The target is a PaaI family thioesterase from Haloarculaceae.

Target sequence: MTDEPPPERNISDDQYGSNTGFNPSGDNPLEQLREHAAEHPLIDEMGITFESFEDGTLRASIPHNDQWSNPGMEGALHGGMVVAYLDTVMGFTIMASVADQPLTSGPTINLNTNFLSPANDALFATGEIVRTGASSAVVDGTLENADTGEAVATAQGVWRVYTDD

Starting binder sequence: GKMELKEIKVKPIGEDRVLVILILKDEKGKEHKLSIFAQYDGDNVIKYQILKKKIWNKLTEESQEKVIESMKEKVKIFLKEERRRQ

Structure prediction before any mutation:
Amino acid sequence: MTDEPPPERNISDDQYGSNTGFNPSGDNPLEQLREHAAEHPLIDEMGITFESFEDGTLRASIPHNDQWSNPGMEGALHGGMVVAYLDTVMGFTIMASVADQPLTSGPTINLNTNFLSPANDALFATGEIVRTGASSAVVDGTLENADTGEAVATAQGVWRVYTDD
Amino acid sequence: GKMELKEIKVKPIGEDRVLVILILKDEKGKEHKLSIFAQYDGDNVIKYQILKKKIWNKLTEESQEKVIESMKEKVKIFLKEERRRQ
């Protein structure tokens, strides 16, 4: 009769709570996001530049990377990489949004993505906080073609959040 | 092969960055788009990133230098014009 959920205990709260290599302040939050991203090998390889963070909204720019493109689709980015870019930007949105609060951002719980047009050019990404609670946060995300402004993908997802103390 | 620069557009992004879009024409008359994210301080580009390396890698070193010089000059002009609007 007993059903045991996957244990979050396998990911130590101390690892998330004590990893303060990312501690944005009111002085220069964008530069701190950039530094944090540069320390992560995958995120650094993705080439994301964080352009602004205001009022719960993170904006970023993304170069087109041929190494992750589908052959024969005019260089359209693989759908898995579209999701990876959204996951990263939306997760960083939460990190930035909770930096001065007694909250620590955690891992992705879910992410729903709508693929609207091919990602065959550089992209602008947006992450927008919808709600932050004691245990989770909801974020909207978008990708658009940087040249034309055409919508490439939209997403909504949920992230784990930990309350400090 | 040689490529001729036909057009440069500059679009502001972020707080100190612009997107630069260049149209190049090859020997057969085909147009190619090259895009650059550039970071500036004052009127000067201090950092840049080539966004679509396939076209970039087809250019000779000489053409690459010309593209970068043209991009830097166009960004300088754009930024001076933006400041004058104030």
């Amino acid at each position: 009769m007993t059903d045991e959920p996957p244990p979050e205990r396998n990911i130590s709260d101390d690892q998330y709570g004590s990893n303060t290599g990312f501690n944005p302040s009111g002085d220069n939050p964008l530069e701190q996001l950039r530094e944090h991203a540069a320390e992560h090998p995958l995120i650094d390889e993705m080439g994301i530049t964080f352009e602004s963070f205001e009022d719960g909204t993170l904006r970023a720019s993304i170069p087109h990377n041929d190494q992750w493109s589908n052959p024969g689709m005019e260089g359209a980015l693989h759908g898995g990489m579209v999701v990876a870019y959204l996951d990263t930007v939306m997760g960083f949105t939460i990190m930035a949004s909770v930096a001065d609060q007694p909250l620590t951002s955690g891992p992705t719980i879910n992410l729903n993505t709508n693929f609207l047009s091919p990602a065959n050019d550089a992209l602008f990404a947006t992450g927008e906080i919808v709600r932050t609670g004691a245990s989770s946060a909801v974020v909207d995300g978008t990708l658009e073609n940087a040249d034309t402004g055409e919508a490439v993908a939209t997403a909504q997802g949920v992230w784990r959040v930990y309350t400090d103390d | 092969g040689k490529m001729e620069l036909k057009e440069i557009k500059v679009k502001p992004i972020g707080e100190d960055r612009v997107l630069v879009i260049l149209i190049l024409k090859d020997e057969k008359g085909k147009e190619h788009k090259l895009s650059i994210f550039a970071q500036y301080d004052g009127d000067n580009v201090i950092k840049y990133q080539i966004l679509k390396k396939k076209i970039w890698n087809k250019l000779t070193e000489e053409s690459q230098e010309k593209v970068i010089e043209s991009m830097k000059e166009k960004v300088k002009i754009f930024l001076k014009e933006e400041r004058r609007r104030q």

All structures and outcomes here were predicted from models of the binder with its target, and none was measured.

## Trial 1: position 37

With isoleucine in place of Phe37 on its third strand, the binder was predicted to hold the target less firmly than the starting design, which remained the baseline. Neither could be placed reliably on the target, so no contact explained the loss of the ring's benefit.

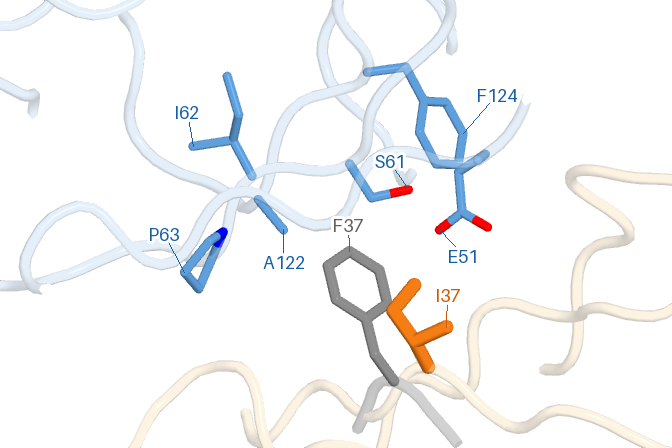
Isoleucine in place of Phe37, with the old side chain gray, the new one orange and target residues, including Pro63, Ala122 and Phe124, blue. Each close-up shows one of several predicted models, with close polar atoms joined by dashes; the text counts only contacts that most of the models share.

## Trial 2: positions 33 and 37

Arginine in place of Lys33 and leucine in place of Phe37 gave a binder expected to associate less readily than the baseline. These third-strand changes preserved charge and hydrophobicity, respectively, but left the binding mode unresolved and were dropped.

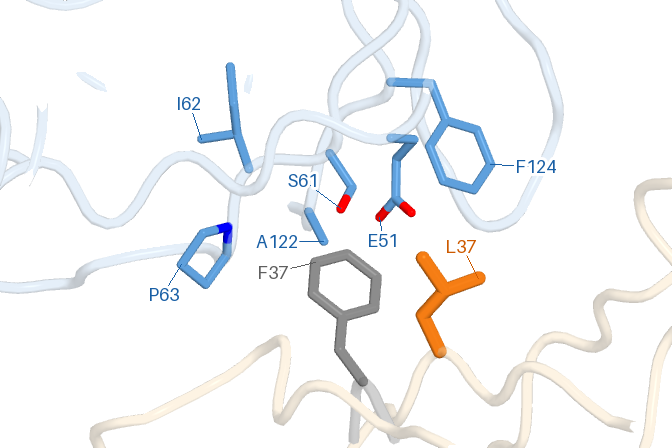
Leucine in place of Phe37, with the target's Pro63, Ala122 and Phe124.

## Trial 3: positions 17, 21, 37 and 49

This trial put histidine in place of Arg17, lysine in place of Ile21, serine in place of Phe37 and isoleucine in place of Gln49. The binder underperformed the baseline in the prediction. With changes across three strands and no dependable pose, none could be blamed individually, and none was kept.

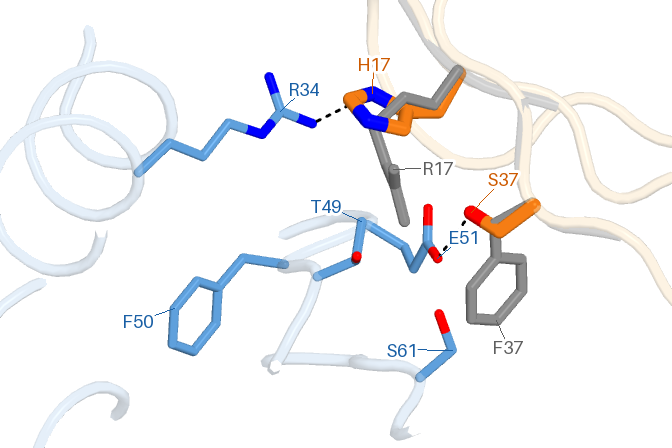
Histidine in place of Arg17 and serine in place of Phe37, with the target's Thr49, Glu51 and Ser61 and the old binder overlaid on the new pose.

## Trial 4: positions 11 and 19

With leucine in place of Lys11 and phenylalanine in place of Leu19, estimated affinity fell below the baseline's. The first strand lost a charge and the second gained a ring, but the binder's position stayed uncertain. Both changes were discarded.

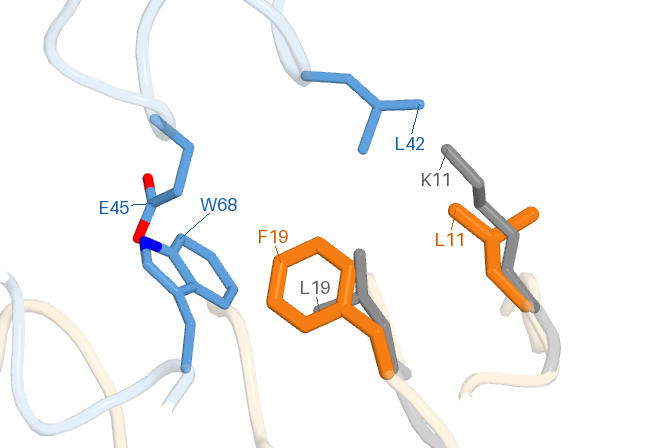
Leucine in place of Lys11 and phenylalanine in place of Leu19, with the target's Leu42, Glu45 and Trp68 and the old binder overlaid on the new pose.

## Trial 5: positions 14, 37, 49 and 51

With asparagine in place of Gly14, leucine in place of Phe37, tyrosine in place of Gln49 and methionine in place of Leu51, the binder was predicted to hold less firmly. The model offered no trustworthy contacts to explain this, and the baseline stood.

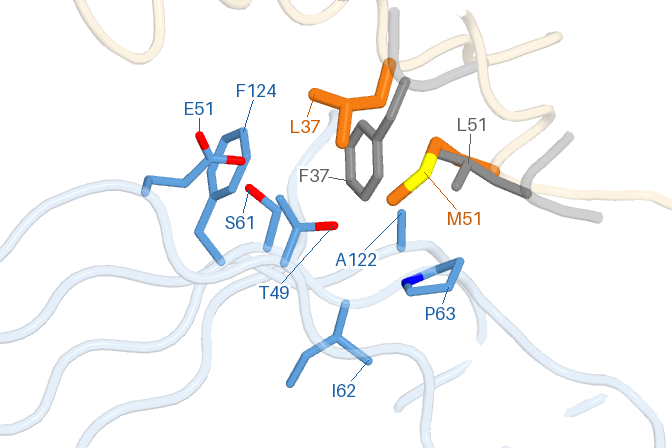
Methionine in place of Leu51 and leucine in place of Phe37, with the target's Ser61, Pro63 and Phe124.

## Trial 6: positions 33 and 52

Glutamate in place of both Lys33 and Lys52 made the binder less ready to associate in the model. Added negative charge may have suited this acidic target poorly, though without a reliable pose that was only a guess. The lysines stayed.

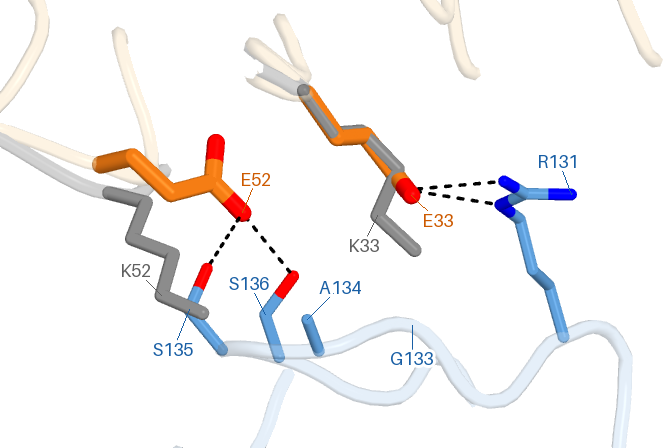
Glutamate in place of Lys33 and Lys52, with the target's Arg131, Ser135 and Ser136 and the old binder overlaid on the new pose.

## Trial 7: positions 33 and 37

Given arginine in place of Lys33 and methionine in place of Phe37, the binder was computed to underperform the baseline. A flexible hydrophobic side chain at position 37 still left the pose undefined, and the pair was dropped.

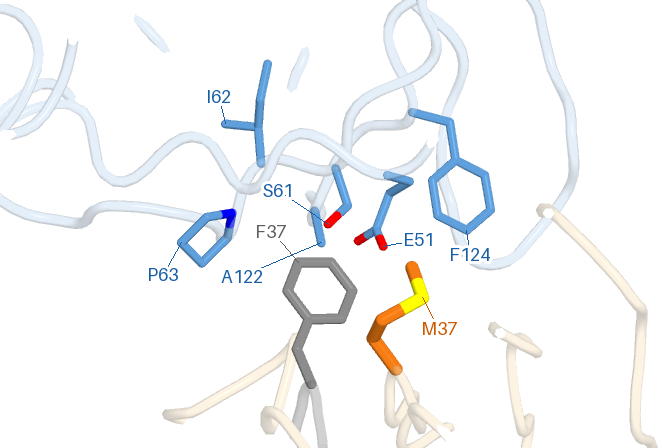
Methionine in place of Phe37, with the target's Pro63, Ala122 and Phe124.

## Trial 8: positions 9 and 19

With arginine in place of Lys9 and phenylalanine in place of Leu19, estimated affinity rose, and this variant became the baseline. A credible pose emerged. On the first strand, Arg9 formed a salt bridge with the target's Asp147. On the second, Phe19 lay against the target's Ala122, Phe124, Ala146 and Asp147.

The broad ring plausibly covered this largely nonpolar patch better than leucine. However, it had not rescued trial 4, where Lys11 was also replaced, so neither change could take sole credit.

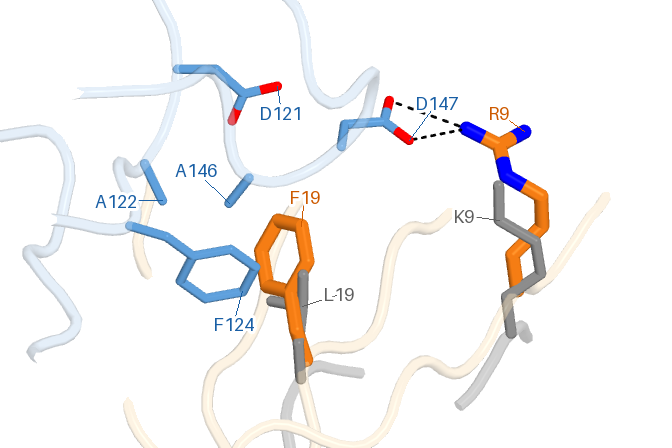
Phenylalanine in place of Leu19 and arginine in place of Lys9, with the target's Ala122, Phe124, Ala146 and Asp147.

## Trial 9: positions 1 and 14

With serine in place of Gly1 and asparagine in place of Gly14, the binder was predicted to hold more firmly, and both were carried forward. Position 1 made no lasting contact either way. On the first strand, Gly14 had only grazed the target's Glu51, whereas the asparagine amide hydrogen-bonded to it.

That bond was the likelier contributor, although it was not isolated. The pose also moved, separating the binder's Phe19, Phe37 and Lys52 from the target's Ala122, Pro63 and Asp121, respectively.

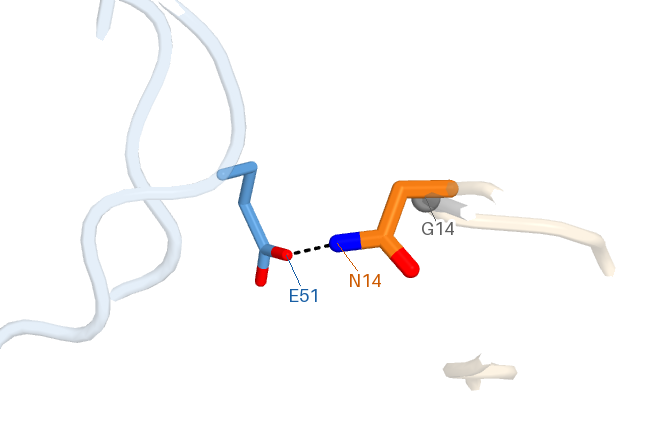
Asparagine in place of Gly14, with the target's Glu51 and the old binder overlaid on the new pose.

## Trial 10: position 51

Alanine in place of Leu51 gave a binder expected to associate far more readily, and it became the baseline. The fourth-strand leucine had rested on the target's Pro63, while alanine merely brushed the neighboring His64.

As the binder resettled, Phe19 regained the target's Ala122, Phe37 regained Pro63, and Gln49 hydrogen-bonded to the backbone of the target's Gly47. The binder's Lys52 lost its bond to the target's Asn120 backbone. Leucine's bulk had probably kept the sheet from seating well.

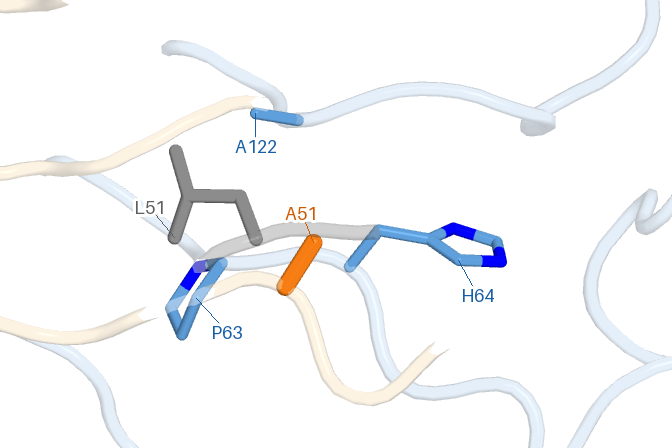
Alanine in place of Leu51, with the target's Pro63, His64 and Ala122.

## Trial 11: positions 14, 17, 21 and 37

This trial put lysine in place of Asn14, asparagine in place of Arg17, tyrosine in place of Ile21 and leucine in place of Phe37. The binder fell far short of the baseline in the prediction and was discarded.

All four original residues had touched the target. Asn14 had hydrogen-bonded to its Glu51, Arg17 had formed a salt bridge there, and Ile21 had rested on its Asp147. Phe37 had covered the target's Ser61, Ile62, Pro63, Ala122 and Phe124. Replacing them together left no reliable pose and no way to divide the blame.

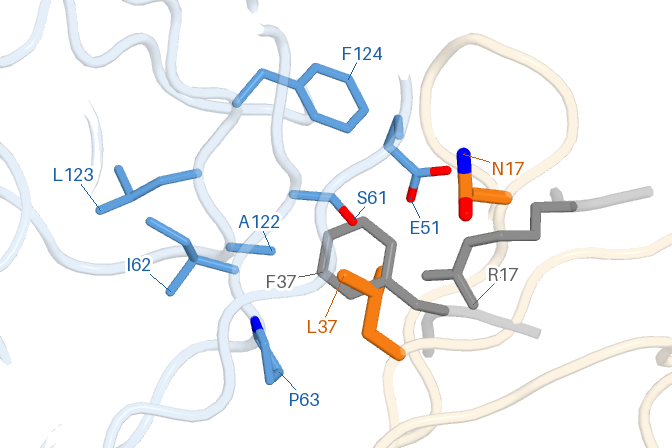
Leucine in place of Phe37 and asparagine in place of Arg17, with the target's Glu51, Pro63 and Phe124.

## Trial 12: positions 9 and 17

With leucine in place of Arg9 and glutamine in place of Arg17, estimated affinity dropped sharply, and both arginines were retained. Leu9 gave up the salt bridge to the target's Asp147. Gln17 still touched the target's Glu51 but lost the salt bridge and the packing against its Thr49.

The binder's Ile13 also left Glu51, while its Gln49 reached the target's Pro63. Lost charge pairing was a plausible cause, but this trial could not say which arginine mattered more.

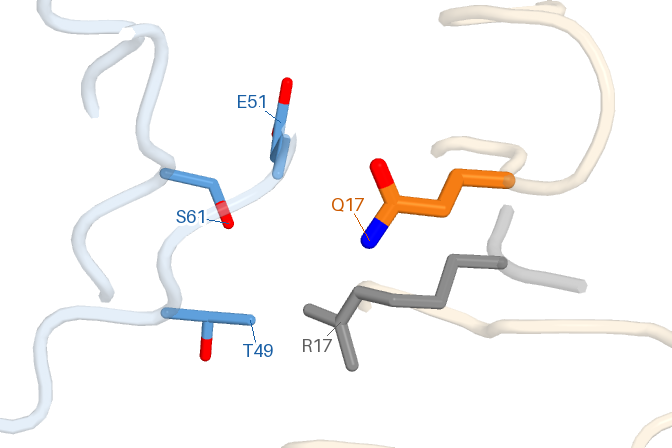
Glutamine in place of Arg17, with the target's Thr49, Glu51 and Ser61.

## Trial 13: position 9

With glutamate in place of Arg9, the binder was predicted to hold about as firmly as the baseline, which was kept. The salt bridge to the target's Asp147 vanished and the pose shifted. The binder's Phe19 gained contact with the target's Phe124, its Gln49 traded hydrogen bonds for packing on the target's Pro63, and its Ala51 replaced Lys52 as backbone partner to the target's His64.

Tolerance of a charge reversal suggested that this bridge was dispensable, making Arg17 the likelier loss in trial 12.

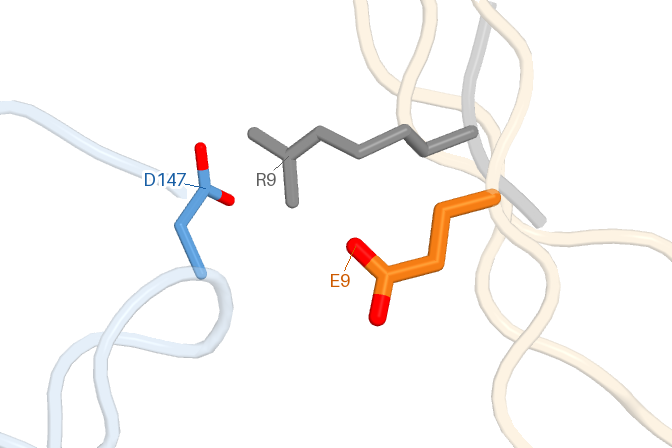
Glutamate in place of Arg9, with the target's Asp147.

## Trial 14: position 37

Aspartate in place of Phe37 gave a binder expected to associate far less readily, and it was rejected. The ring had covered the target's patch around Pro63 and Phe124, where aspartate made no stable contact. A short, charged side chain was probably too small and too costly to bury there.

In the shifted pose, the binder's Phe19 moved from the target's Asp147 toward Ser61 and Pro63, and its Arg17 stopped packing on the target's Glu51.

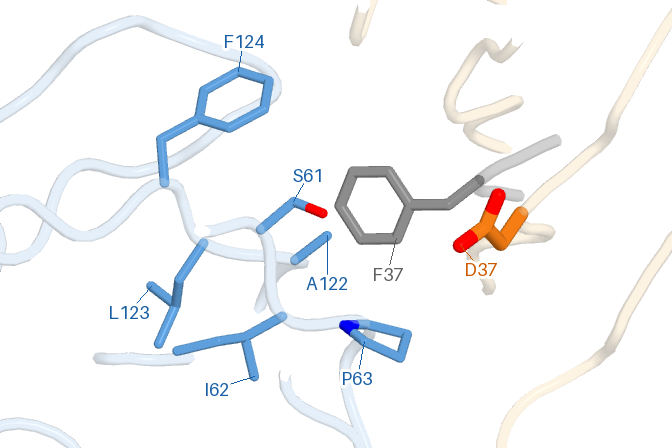
Aspartate in place of Phe37, with the target's Ser61, Ile62, Pro63, Ala122 and Phe124.

## Trial 15: positions 13 and 37

Given valine in place of Ile13 and tyrosine in place of Phe37, the binder was computed to underperform the baseline by a wide margin. Neither change was kept. Val13 preserved isoleucine's contacts with the target's Glu51 and Phe124. Tyr37 left the Pro63 patch to lie on the target's Thr49 and hydrogen-bond to Glu51, and the binder's Arg17 lost its packing on both.

The hydroxyl may have drawn the ring toward a polar partner and disturbed the pose, though valine's share was not separated.

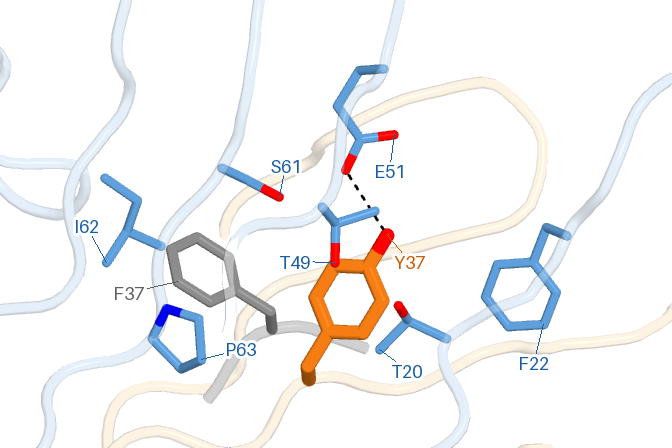
Tyrosine in place of Phe37, with the target's Thr49, Glu51 and Pro63.

## Trial 16: position 21

With valine in place of Ile21, estimated affinity rose, giving a new baseline. Both second-strand side chains rested on the target's Asp147, but the pose adjusted and the binder's Gln49 gained packing on the target's Pro63. The smaller residue may have allowed a closer fit.

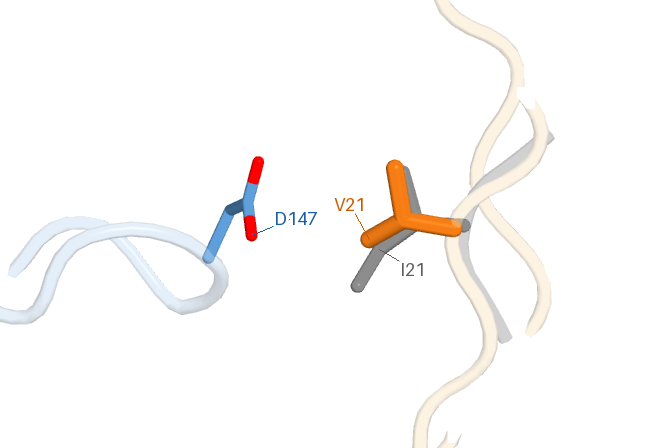
Valine in place of Ile21, with the target's Asp147.

## Trial 17: positions 3, 34, 63 and 64

With phenylalanine in place of Met3, alanine in place of Leu34, glutamate in place of Ser63 and lysine in place of Gln64, the binder was predicted to hold more firmly. All were kept. These positions, on the first and third strands and second helix, had no persistent target contact before or after. The pose shifted, but direct contacts did not explain the gain.

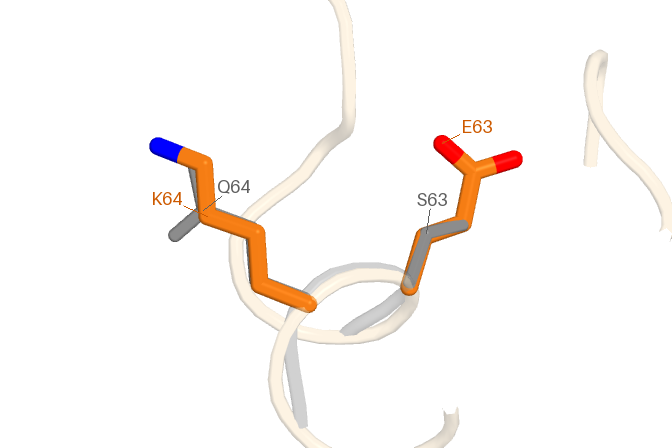
Lysine in place of Gln64 and glutamate in place of Ser63, with the old binder overlaid on the new pose and no target residue near enough to draw.

## The resulting design

The trial 17 variant was the best overall, with a confidently modeled interface and predicted binding far better than at the start.

Final binder sequence: SKFELKEIRVKPINEDRVFVVLILKDEKGKEHKASIFAQYDGDNVIKYQIAKKKIWNKLTEEEKEKVIESMKEKVKIFLKEERRRQ

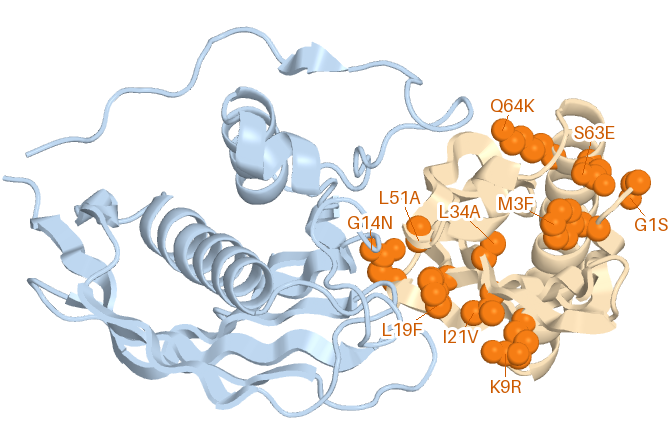
The whole final complex, with the target pale blue, the binder pale orange and side chains that differ from the start as orange spheres.

The predictions favored a binder sheet with phenylalanine at positions 19 and 37, covering the target's nonpolar surface around Pro63, Ala122 and Phe124. Beside it, they favored Arg17 and Asn14 as charged and hydrogen-bonding partners for the target's Glu51, with Ile13 packed nearby. Smaller side chains were preferred at binder positions 21 and 51: valine against the target's Asp147, and alanine against its Pro63, with a backbone bond to His64.

Around this core, the binder's Lys33 paired with the target's Asp121 and Asp147. Its Lys11, Gln49 and Lys52 bonded to the target backbone at Ala146, Gly47 and Asn120, respectively, though none was tested alone. Arg9's salt bridge appeared optional.

The predictions argued against leucine's bulk at position 51 and against replacing Phe37 or Arg17. Every variant lacking either residue fared worse, although most also carried other changes.